A nanobody against a Polynucleobacter stress-response A/B barrel domain-containing protein

The target, a stress-response A/B barrel domain-containing protein from an unclassified Polynucleobacter (possibly one domain of it): MKSTVANVAGYHHVSIYQLLPTALGASRTENTVKLRNWLNQIVANSPEIIGFELIQGNDSSDSANNILMRVVYRNTDGLAKTRSNPEHQKMMAWFSQVSDSKRMNVDYWVSA

The starting binder, a nanobody numbered sequentially along its chain: EVQLVESGGGLVQAGGSLRLSCVASGITVRTAFLAWYRQPPGNERDWVATIYRESPVYADSVKGRFTVSRDNAKNTLYLQMNSLEPEDTATYYCWDYDNDIWGQGTLVTVSS

The two are predicted to dock like this:
């Protein structure tokens, strides 16, 4: 039986983006580590988030630098709470300076 | 196409007030997830305030002095800045979270 975060029932916010090769004195690799750690910290303190994954693209393709992020909320009130979280806003301020500003998002429901 | 245009910046003495405007097109300000950020000269971009629907949230450094509001008929987001301090000197940006779009900014200079 396969089980993935993509099958968790809830409100899914999915983003695809790239980090810049270098930004704020750090490499893409260094900034990816910082991003992952910061997101894990936010998720750990966010009971409204019921699923989370961060997947890097395959090294052997033009998508190698793409990151797929999935955040699953119990409902849209959870999304609003996360968007109002000051730590999340601080991360987004930093993120805006290390990403290529071509983030794409999709939101949808997955039923139980 | 989403576009954000800030205005209202200028030179003001400490203790003074300014109101910044962010005129939006391609999105509806009433329902958008929007924020004000600022970048002091030579420093990183800092979060100032966020509004989603009717729920504004402020950075501690501006709480009680700054107020975010909207005029839905003009599709415009405002930042009312009172009791300005020299530390508030920065270029102020509005930002649309879902589209990851920034305006070009408006400069606020607070003299002592």
């Amino acid at each position: 039986m396969k089980s993935t975060v993509a099958n968790v029932a809830g409100y899914h916010h999915v983003s695809i983006y790239q980090l810049l090769p270098t930004a704020l004195g750090a490499s893409r690799t260094e900034n990816t580590v910082k991003l992952r750690n910061w997101l894990n910290q936010i998720v750990a303190n966010s009971p409204e988030i019921i699923g989370f994954e961060l997947i890097q693209g395959n090294d052997s393709s033009d998508s190698a630098n793409n990151i797929l992020m999935r955040v699953v909320y119990r409902n849209t009130d959870g999304l609003a709470k996360t968007r109002s979280n000051p730590e999340h806003q601080k991360m987004m301020a930093w993120f805006s300076q290390v990403s290529d500003s071509k983030r794409m998002n999709v939101d949808y429901w997955v039923s139980a | 196409e989403v576009q954000l245009v800030e205005s209202g910046g200028g030179l003001v003495q400490a203790g003074g007030s300014l109101r910044l405007s962010c005129v939006a097109s391609g999105i509806t300000v009433r329902t958008a997830f929007l924020a004000w950020y600022r970048q002091p000269p030579g420093n990183e971009r800092d979060w100032v305030a966020t509004i989603y629907r009717e729920s504004p949230v402020y950075a501690d450094s501006v709480k009680g002095r700054f107020t975010v509001s909207r005029d839905n008929a003009k599709n415009t987001l405002y930042l009312q800045m009172n009791s300005l301090e020299p530390e508030d000197t920065a270029t102020y940006y509005c930002w649309d979270y879902d589209n990851d779009i920034w305006g070009q900014g408006t400069l606020v200079t607070v003299s002592s």

All structures here, and all judgments of whether a mutation strengthens, weakens or preserves binding, are computed rather than measured.

Step 1. Phenylalanine is put in place of the binder's Asp100, a CDR3 residue that rests against Ser101 in a target loop. In this variant, predicted binding is weaker than in the parent, meaning the best design so far, here the starting one. No reliable bound arrangement emerges. A large nonpolar ring probably suits this polar spot less well than a small carboxylate. The parent is kept, as it is whenever a mutation brings no gain.

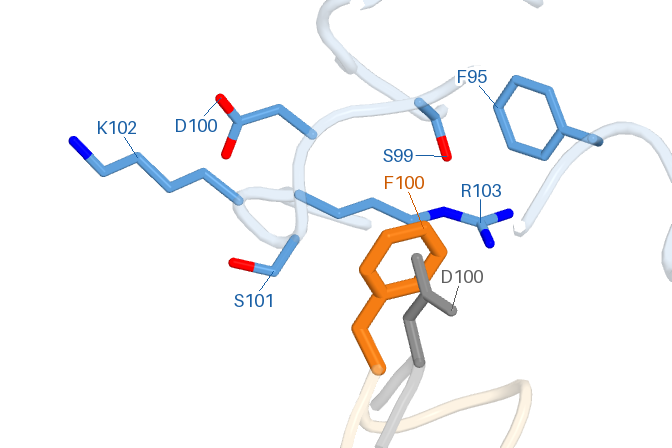
Phenylalanine in place of the binder's Asp100, near target Ser99, Ser101 and Arg103, with the old side chain gray, the new one orange and target residues blue. These views use one predicted model apiece and draw its polar contacts as dashes; the text goes by what most predictions agree on, which may be fewer bonds.

Step 2. Arginine is put in place of Tyr97 in CDR3, whose ring lies against target Arg83 and Met92 and whose backbone hydrogen-bonds to target Arg103. There is reason to expect that this makes binding much weaker. The variant cannot be placed on the target with confidence. A long, positively charged side chain is plausibly hard to accommodate so close to these target arginines.

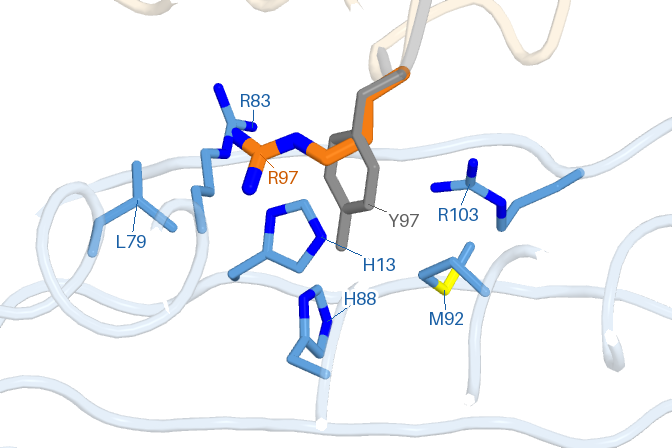
Arginine in place of Tyr97, laid onto the parent's pose, with target Arg83, Met92 and Arg103.

Step 3. Glycine is put in place of the same Tyr97, removing the ring that meets target Arg83 and Met92. With glycine present, the binder's hold is predicted to tighten. Gly97 itself only grazes target Arg103, but the binder's Tyr52 gains a hydrogen bond to target Arg83, and its Arg45 now contacts target Gln97 and forms a backbone hydrogen bond with it. Losing the ring, or gaining backbone flexibility, may let the rest of the binder settle better. This variant becomes the parent.

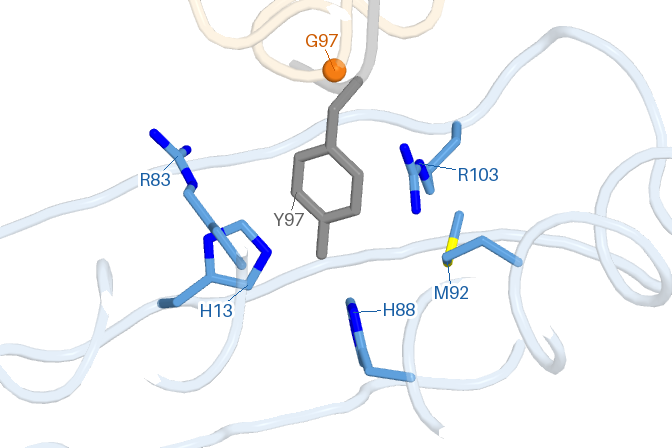
Glycine in place of Tyr97, with target Arg83, His88, Met92 and Arg103.

Step 4. Tryptophan is put in place of Phe33, a CDR1 residue that leans on target Arg83. This mutation greatly improves predicted binding. Trp33 lies against target Arg83, His88 and Met92, and hydrogen-bonds to Gln89 and the Arg83 backbone. In CDR3, Asp98 gains a backbone hydrogen bond to target Arg103, and Asp100 touches and hydrogen-bonds to target Ser96. The binder's Arg45 and Glu44 lose their contacts with target Gln97 and Leu24, respectively. The indole probably succeeds by covering more of the helical surface while supplying an NH group that phenylalanine lacks. The new parent carries both Trp33 and Gly97.

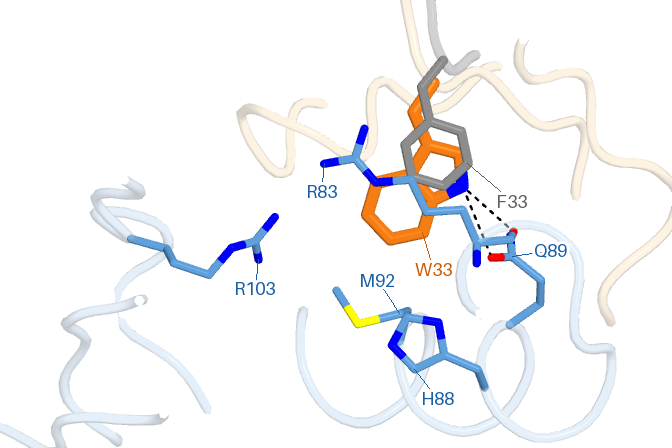
Tryptophan in place of Phe33, with target Arg83, His88, Gln89 and Met92.

Step 5. Serine is put in place of Thr50 in CDR2, which both touches target Gln89 and hydrogen-bonds to it. In the prediction, the mutation seems to hurt binding badly. Ser50 keeps the hydrogen bond but not the close packing. The binder's Trp33 loses its hydrogen bonds to the target, and Tyr52 loses its bond to target Arg83. The threonine methyl group may brace this cluster of side chains, which would explain so large an effect from so small a change.

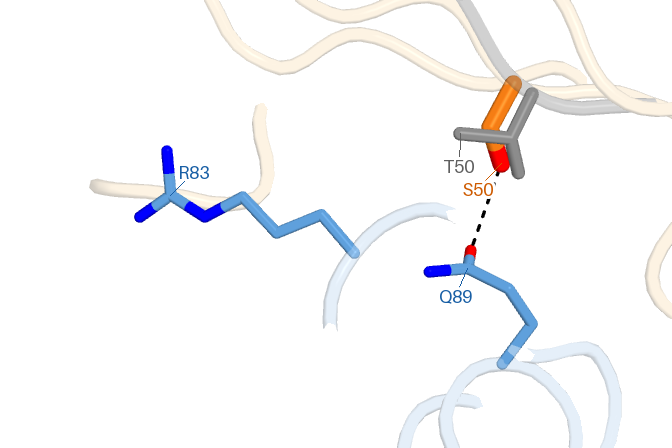
Serine in place of Thr50, with target Arg83 and Gln89.

Step 6. Alanine is put in place of the binder's Trp33, which spans target Arg83, His88, Gln89 and Met92. In the alanine variant, the computed association is far weaker than in the parent. No dependable complex is obtained. A methyl group can neither cover that surface nor form hydrogen bonds, so the center of the interface is presumably left hollow.

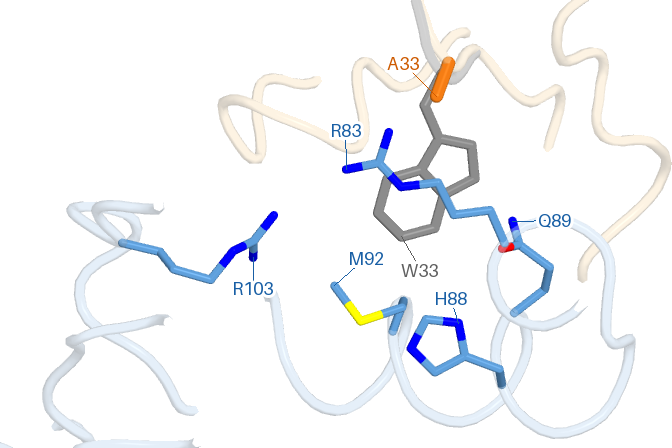
Alanine in place of Trp33, laid onto the parent's pose, with target Arg83, His88, Gln89 and Met92.

Step 7. Tyrosine is put back in place of the binder's Gly97, whose backbone hydrogen-bonds to target Arg103 in the current parent. The reversion is expected to make binding much weaker. Tyr97 keeps that bond and contacts target Met92 and Arg103, but the binder shifts. Its Trp33 loses its hydrogen bonds, and its Tyr37 trades a bond to the backbone of target Gln89 for contacts with Ala93, Ser96 and Gln97. Tyr97 and Trp33 probably compete for the space near target Met92, and the added contacts do not make up for the disturbance.

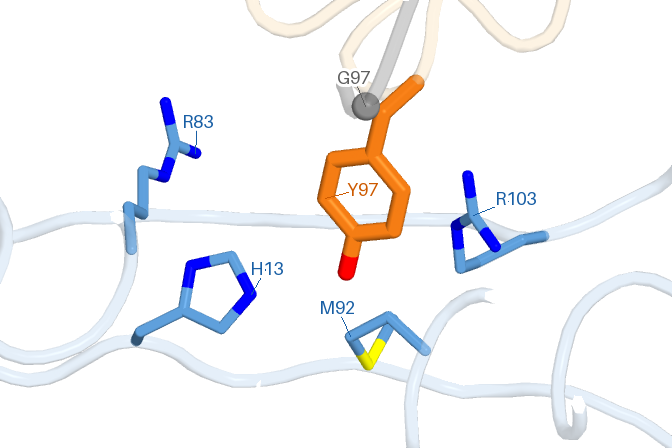
Tyrosine in place of Gly97, with target Arg83, Met92 and Arg103.

Step 8. Glutamine is put in place of Tyr52, a CDR2 residue that lies across target Ala80 and Arg83 and hydrogen-bonds to the latter. With glutamine here, the modelled hold loosens sharply. Gln52 reaches only Ala80, and the binder's Trp33 loses its hydrogen bonds and its contact with target Met92. New contacts of the binder's Arg45 with target Gln97 and its Asp100 with target Arg103 do not compensate. A flexible amide seems unable to replace the flat ring against the target's Arg83.

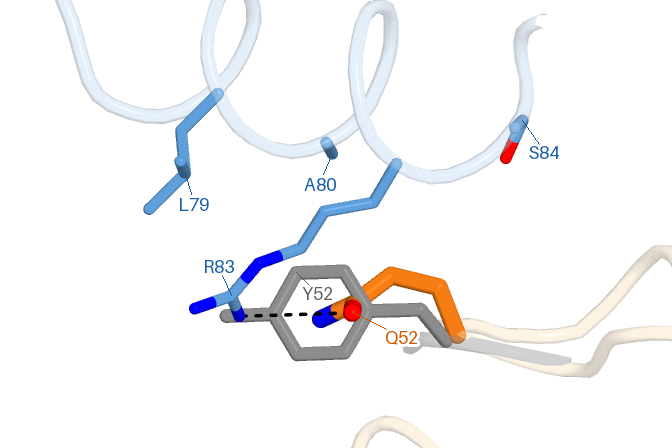
Glutamine in place of Tyr52, with target Ala80, Arg83 and Ser84.

Step 9. Aspartate is put in place of the binder's Trp33, whose indole sits against target Arg83, His88 and Met92. This mutation severely weakens predicted binding. The position of the binder becomes uncertain. Although a carboxylate could in principle pair with target Arg83, aspartate is probably too short and too polar to fill a site partly lined by methionine.

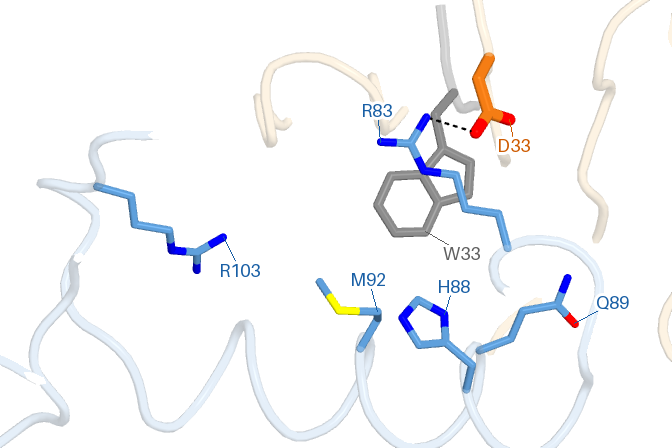
Aspartate in place of Trp33, with target Arg83, His88, Gln89 and Met92.

Step 10. Threonine is put in place of the binder's Gly97, which meets target Arg103 through its backbone alone. By computation, the mutation appears to do great harm to binding. The binder moves, and Thr97 finds no lasting partner. The binder's Tyr52 loses its hydrogen bond to target Arg83, while its Asp100 and Trp102 lose theirs to target Ser96. Since tyrosine and arginine also fare worse than glycine, this position likely needs either the empty space or the backbone freedom that glycine provides.

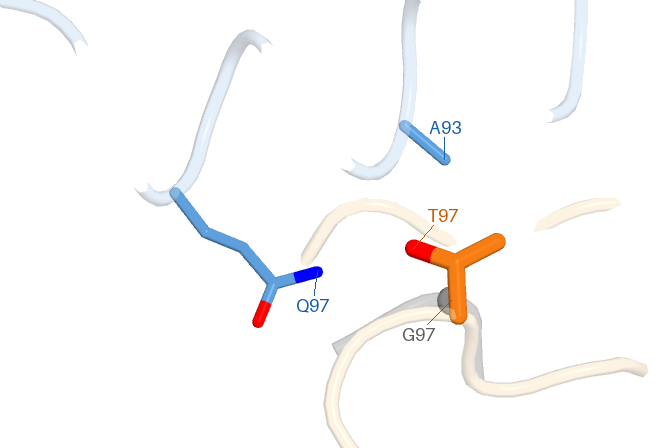
Threonine in place of Gly97, with the parent laid onto the variant's pose and target Ala93 and Gln97 drawn.

Step 11. Arginine is put in place of the binder's Trp33, which hydrogen-bonds to target Gln89 and the backbone of target Arg83. In this variant, binding is predicted to be far weaker than in the parent. No convincing complex results. Arginine offers length and hydrogen-bond donors, but it lacks the broad, rigid ring and would bring a positive charge beside the target's own Arg83.

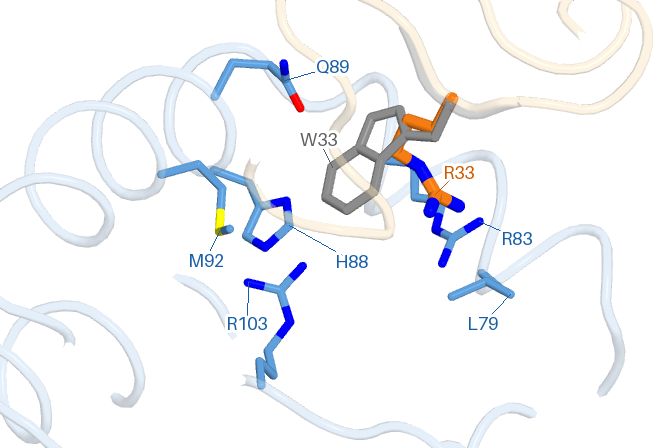
Arginine in place of Trp33, laid onto the parent's pose, with target Arg83, His88, Gln89 and Met92.

Step 12. Arginine is put in place of the binder's Tyr52, which covers target Ala80 and Arg83. The calculation gives reason to expect much weaker binding. It leaves the binder's placement unresolved. As with glutamine, the loss of the aromatic ring is the likely cost, and repulsion from target Arg83 may add to it.

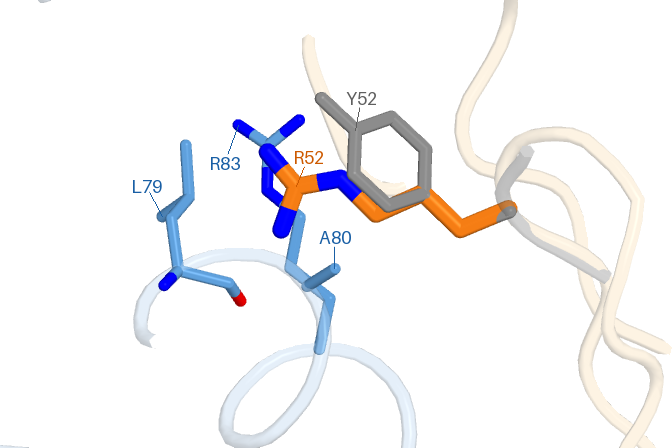
Arginine in place of Tyr52, laid onto the parent's pose, with target Leu79, Ala80 and Arg83.

Step 13. Valine is put in place of the binder's Thr50, which sits against target Gln89 and hydrogen-bonds to it. With valine present, the predicted hold loosens greatly. No trustworthy binding geometry is found. Valine keeps the branched shape of threonine without its hydroxyl, whereas serine keeps the hydroxyl without the methyl group. The two results suggest that the site needs both features.

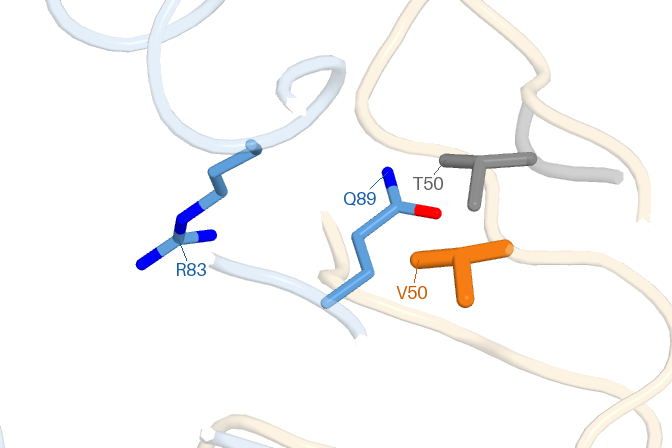
Valine in place of Thr50, with target Arg83 and Gln89.

Step 14. Glutamate is put in place of the binder's Trp33, the ring in contact with target Arg83, His88, Gln89 and Met92. This mutation strongly weakens computed binding. The model gives no clear site for the binder. Reaching further than aspartate does not rescue an acidic residue, and with small, acidic and basic side chains all faring poorly, aromatic bulk appears to be what matters here.

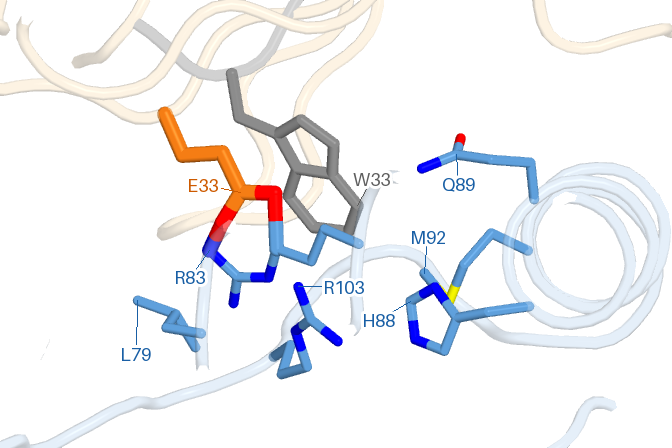
Glutamate in place of Trp33, with target Arg83, His88, Gln89 and Met92.

Step 15. Tyrosine is put in place of Arg53 in CDR2. In the parent, this arginine forms a salt bridge with target Asp77, hydrogen-bonds to the side chain and backbone of target Thr76, and rests against Thr76 and Ala80. The mutation seems, in the model, to hurt binding a great deal. The complex is no longer well defined. A neutral, rigid ring cannot form the salt bridge and probably cannot reproduce the hydrogen bonds of the guanidinium group.

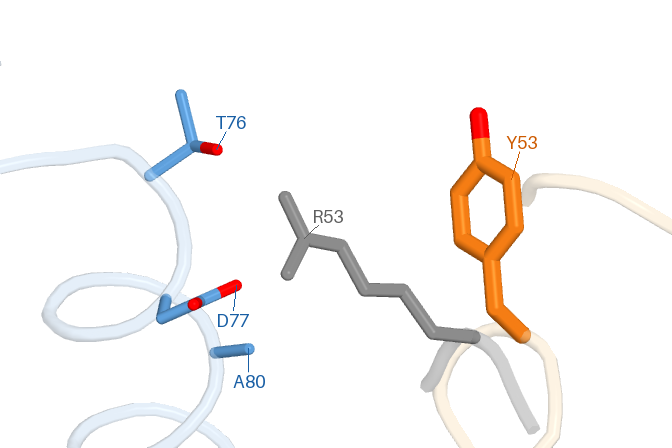
Tyrosine in place of Arg53, laid onto the parent's pose, with target Thr76, Asp77 and Ala80.

Step 16. Serine is put in place of the same Arg53, the binder's link to target Thr76, Asp77 and Ala80. In the serine variant, predicted binding is far weaker than in the parent. Ser53 makes no consistent contact, and the binder shifts. Its Trp33, Asp98 and Asp100 lose hydrogen bonds to target Gln89, Arg103 and Ser96, respectively. Effects reaching as far as CDR3 suggest that Arg53 helps fix the orientation of the whole nanobody.

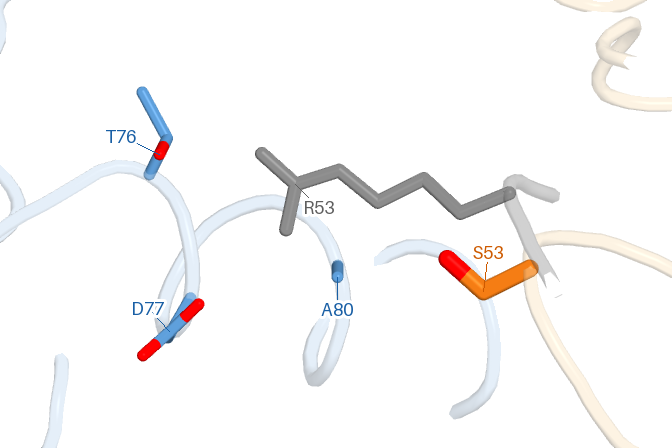
Serine in place of Arg53, with target Thr76, Asp77 and Ala80.

Step 17. Leucine is put in place of Asp98 in CDR3, which forms a salt bridge with target Arg83 and backbone hydrogen bonds with target Arg103 and Asn105. Binding is expected to become much weaker. The prediction does not settle on a credible complex. Leucine is similar in shape to aspartate but uncharged, so it presumably leaves target Arg83 without a countercharge and places a nonpolar group in polar surroundings.

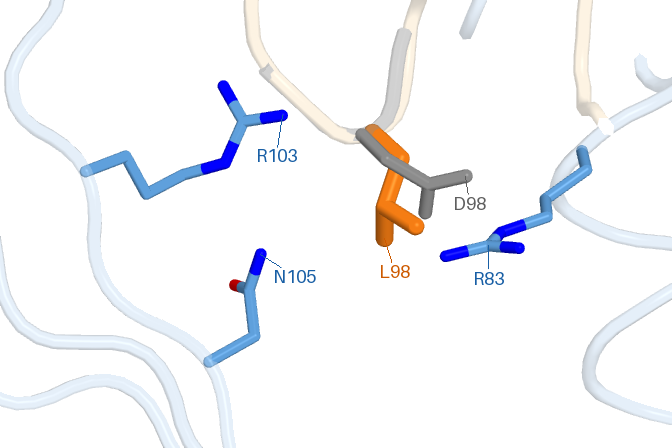
Leucine in place of Asp98, laid onto the parent's pose, with target Arg83, Arg103 and Asn105.

Step 18. Glutamate is put in place of the binder's Tyr52, which touches target Ala80 and hydrogen-bonds to target Arg83. With this mutation, the computed hold loosens greatly. Glu52 still contacts both residues and even forms a salt bridge with Arg83. However, the binder's Trp33 loses its hydrogen bond to target Gln89, its Thr50 loses its packing against that residue, and its Asp98 loses a backbone bond to target Arg103. Neutral, positive and negative replacements all do poorly, which points to the ring as a support for the neighboring contacts.

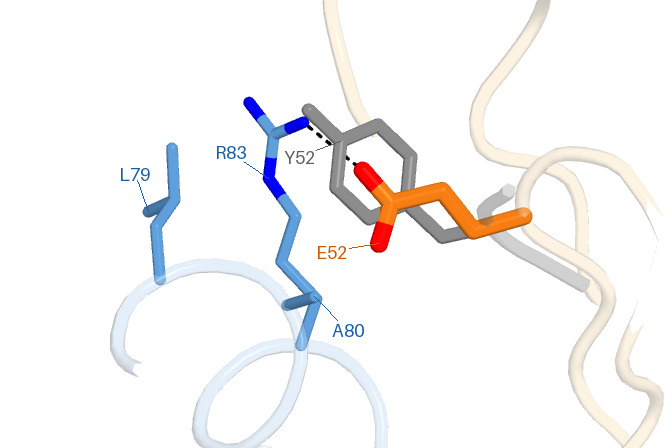
Glutamate in place of Tyr52, with target Leu79, Ala80 and Arg83.

Step 19. Glutamine is put in place of the binder's Arg53, which pairs with target Asp77 and hydrogen-bonds to target Thr76. This mutation weakens predicted binding, though less than tyrosine or serine does. Gln53 only brushes target Ala80. The binder's Trp33 loses its hold on target Gln89 and Met92, and its Asp98 loses a backbone bond to target Arg103. The binder's Arg45 meanwhile gains a hydrogen bond to target Ser96 and a contact with Gln97, which may soften the loss. Glutamine is polar and fairly long, but apparently cannot replace the reach and charge of arginine.

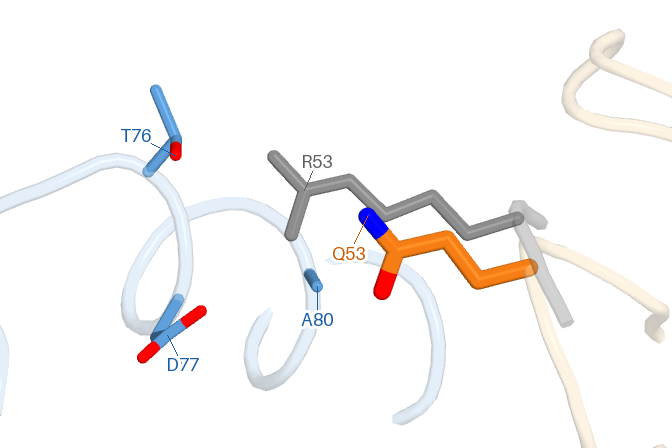
Glutamine in place of Arg53, with target Thr76, Asp77 and Ala80.

The best design overall is the one from step 4, with tryptophan in place of Phe33 and glycine in place of Tyr97. Its interface is modelled with confidence, and it is predicted to bind far better than the starting nanobody.

Its sequence is: EVQLVESGGGLVQAGGSLRLSCVASGITVRTAWLAWYRQPPGNERDWVATIYRESPVYADSVKGRFTVSRDNAKNTLYLQMNSLEPEDTATYYCWDGDNDIWGQGTLVTVSS

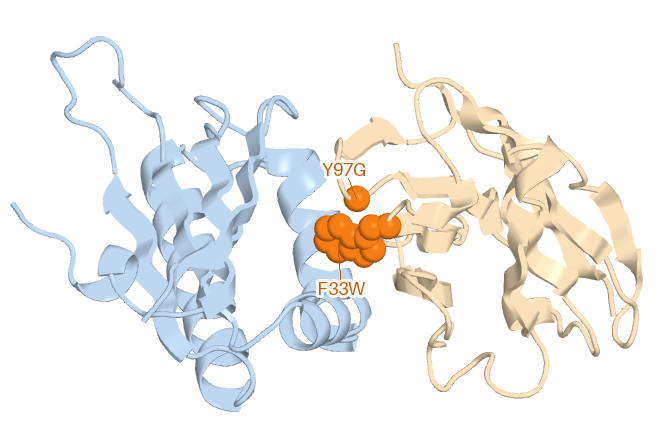
The whole final complex, with the target pale blue, the binder pale orange and the side chains that differ from the start shown as orange spheres.

The predictions favor a binder that covers the target's helical surface from Thr76 to Ser96, centered on Arg83, Gln89 and Met92, and that reaches the adjoining loop and strand at Arg103 and Asn105. At the center, they favor tryptophan at binder position 33, a large aromatic that can also donate a hydrogen bond, together with glycine at position 97, which probably leaves it room. Position 50 is best served by threonine, offering both a hydroxyl and a methyl group to target Gln89, and position 52 by a tyrosine ring against target Ala80 and Arg83. Charge is favored at particular places: arginine at binder position 53 for target Thr76 and Asp77, and aspartate at position 98 for target Arg83. At position 100, aspartate, which hydrogen-bonds to target Ser96 and Ser101, is preferred to phenylalanine. The binder's Tyr37, Trp47, Val57, Trp95 and Trp102 complete the modelled interface, but they are not varied, so their requirements remain untested.

The predictions disfavor small or charged residues at binder position 33, side chains at 97, loss of either threonine group at 50, loss of the ring at 52 and loss of the charge at 53 or 98. They also disfavor arginine at the tested positions bordering target Arg83. A new contact, even a salt bridge, is not expected to help when it comes at the expense of the network around the binder's Trp33.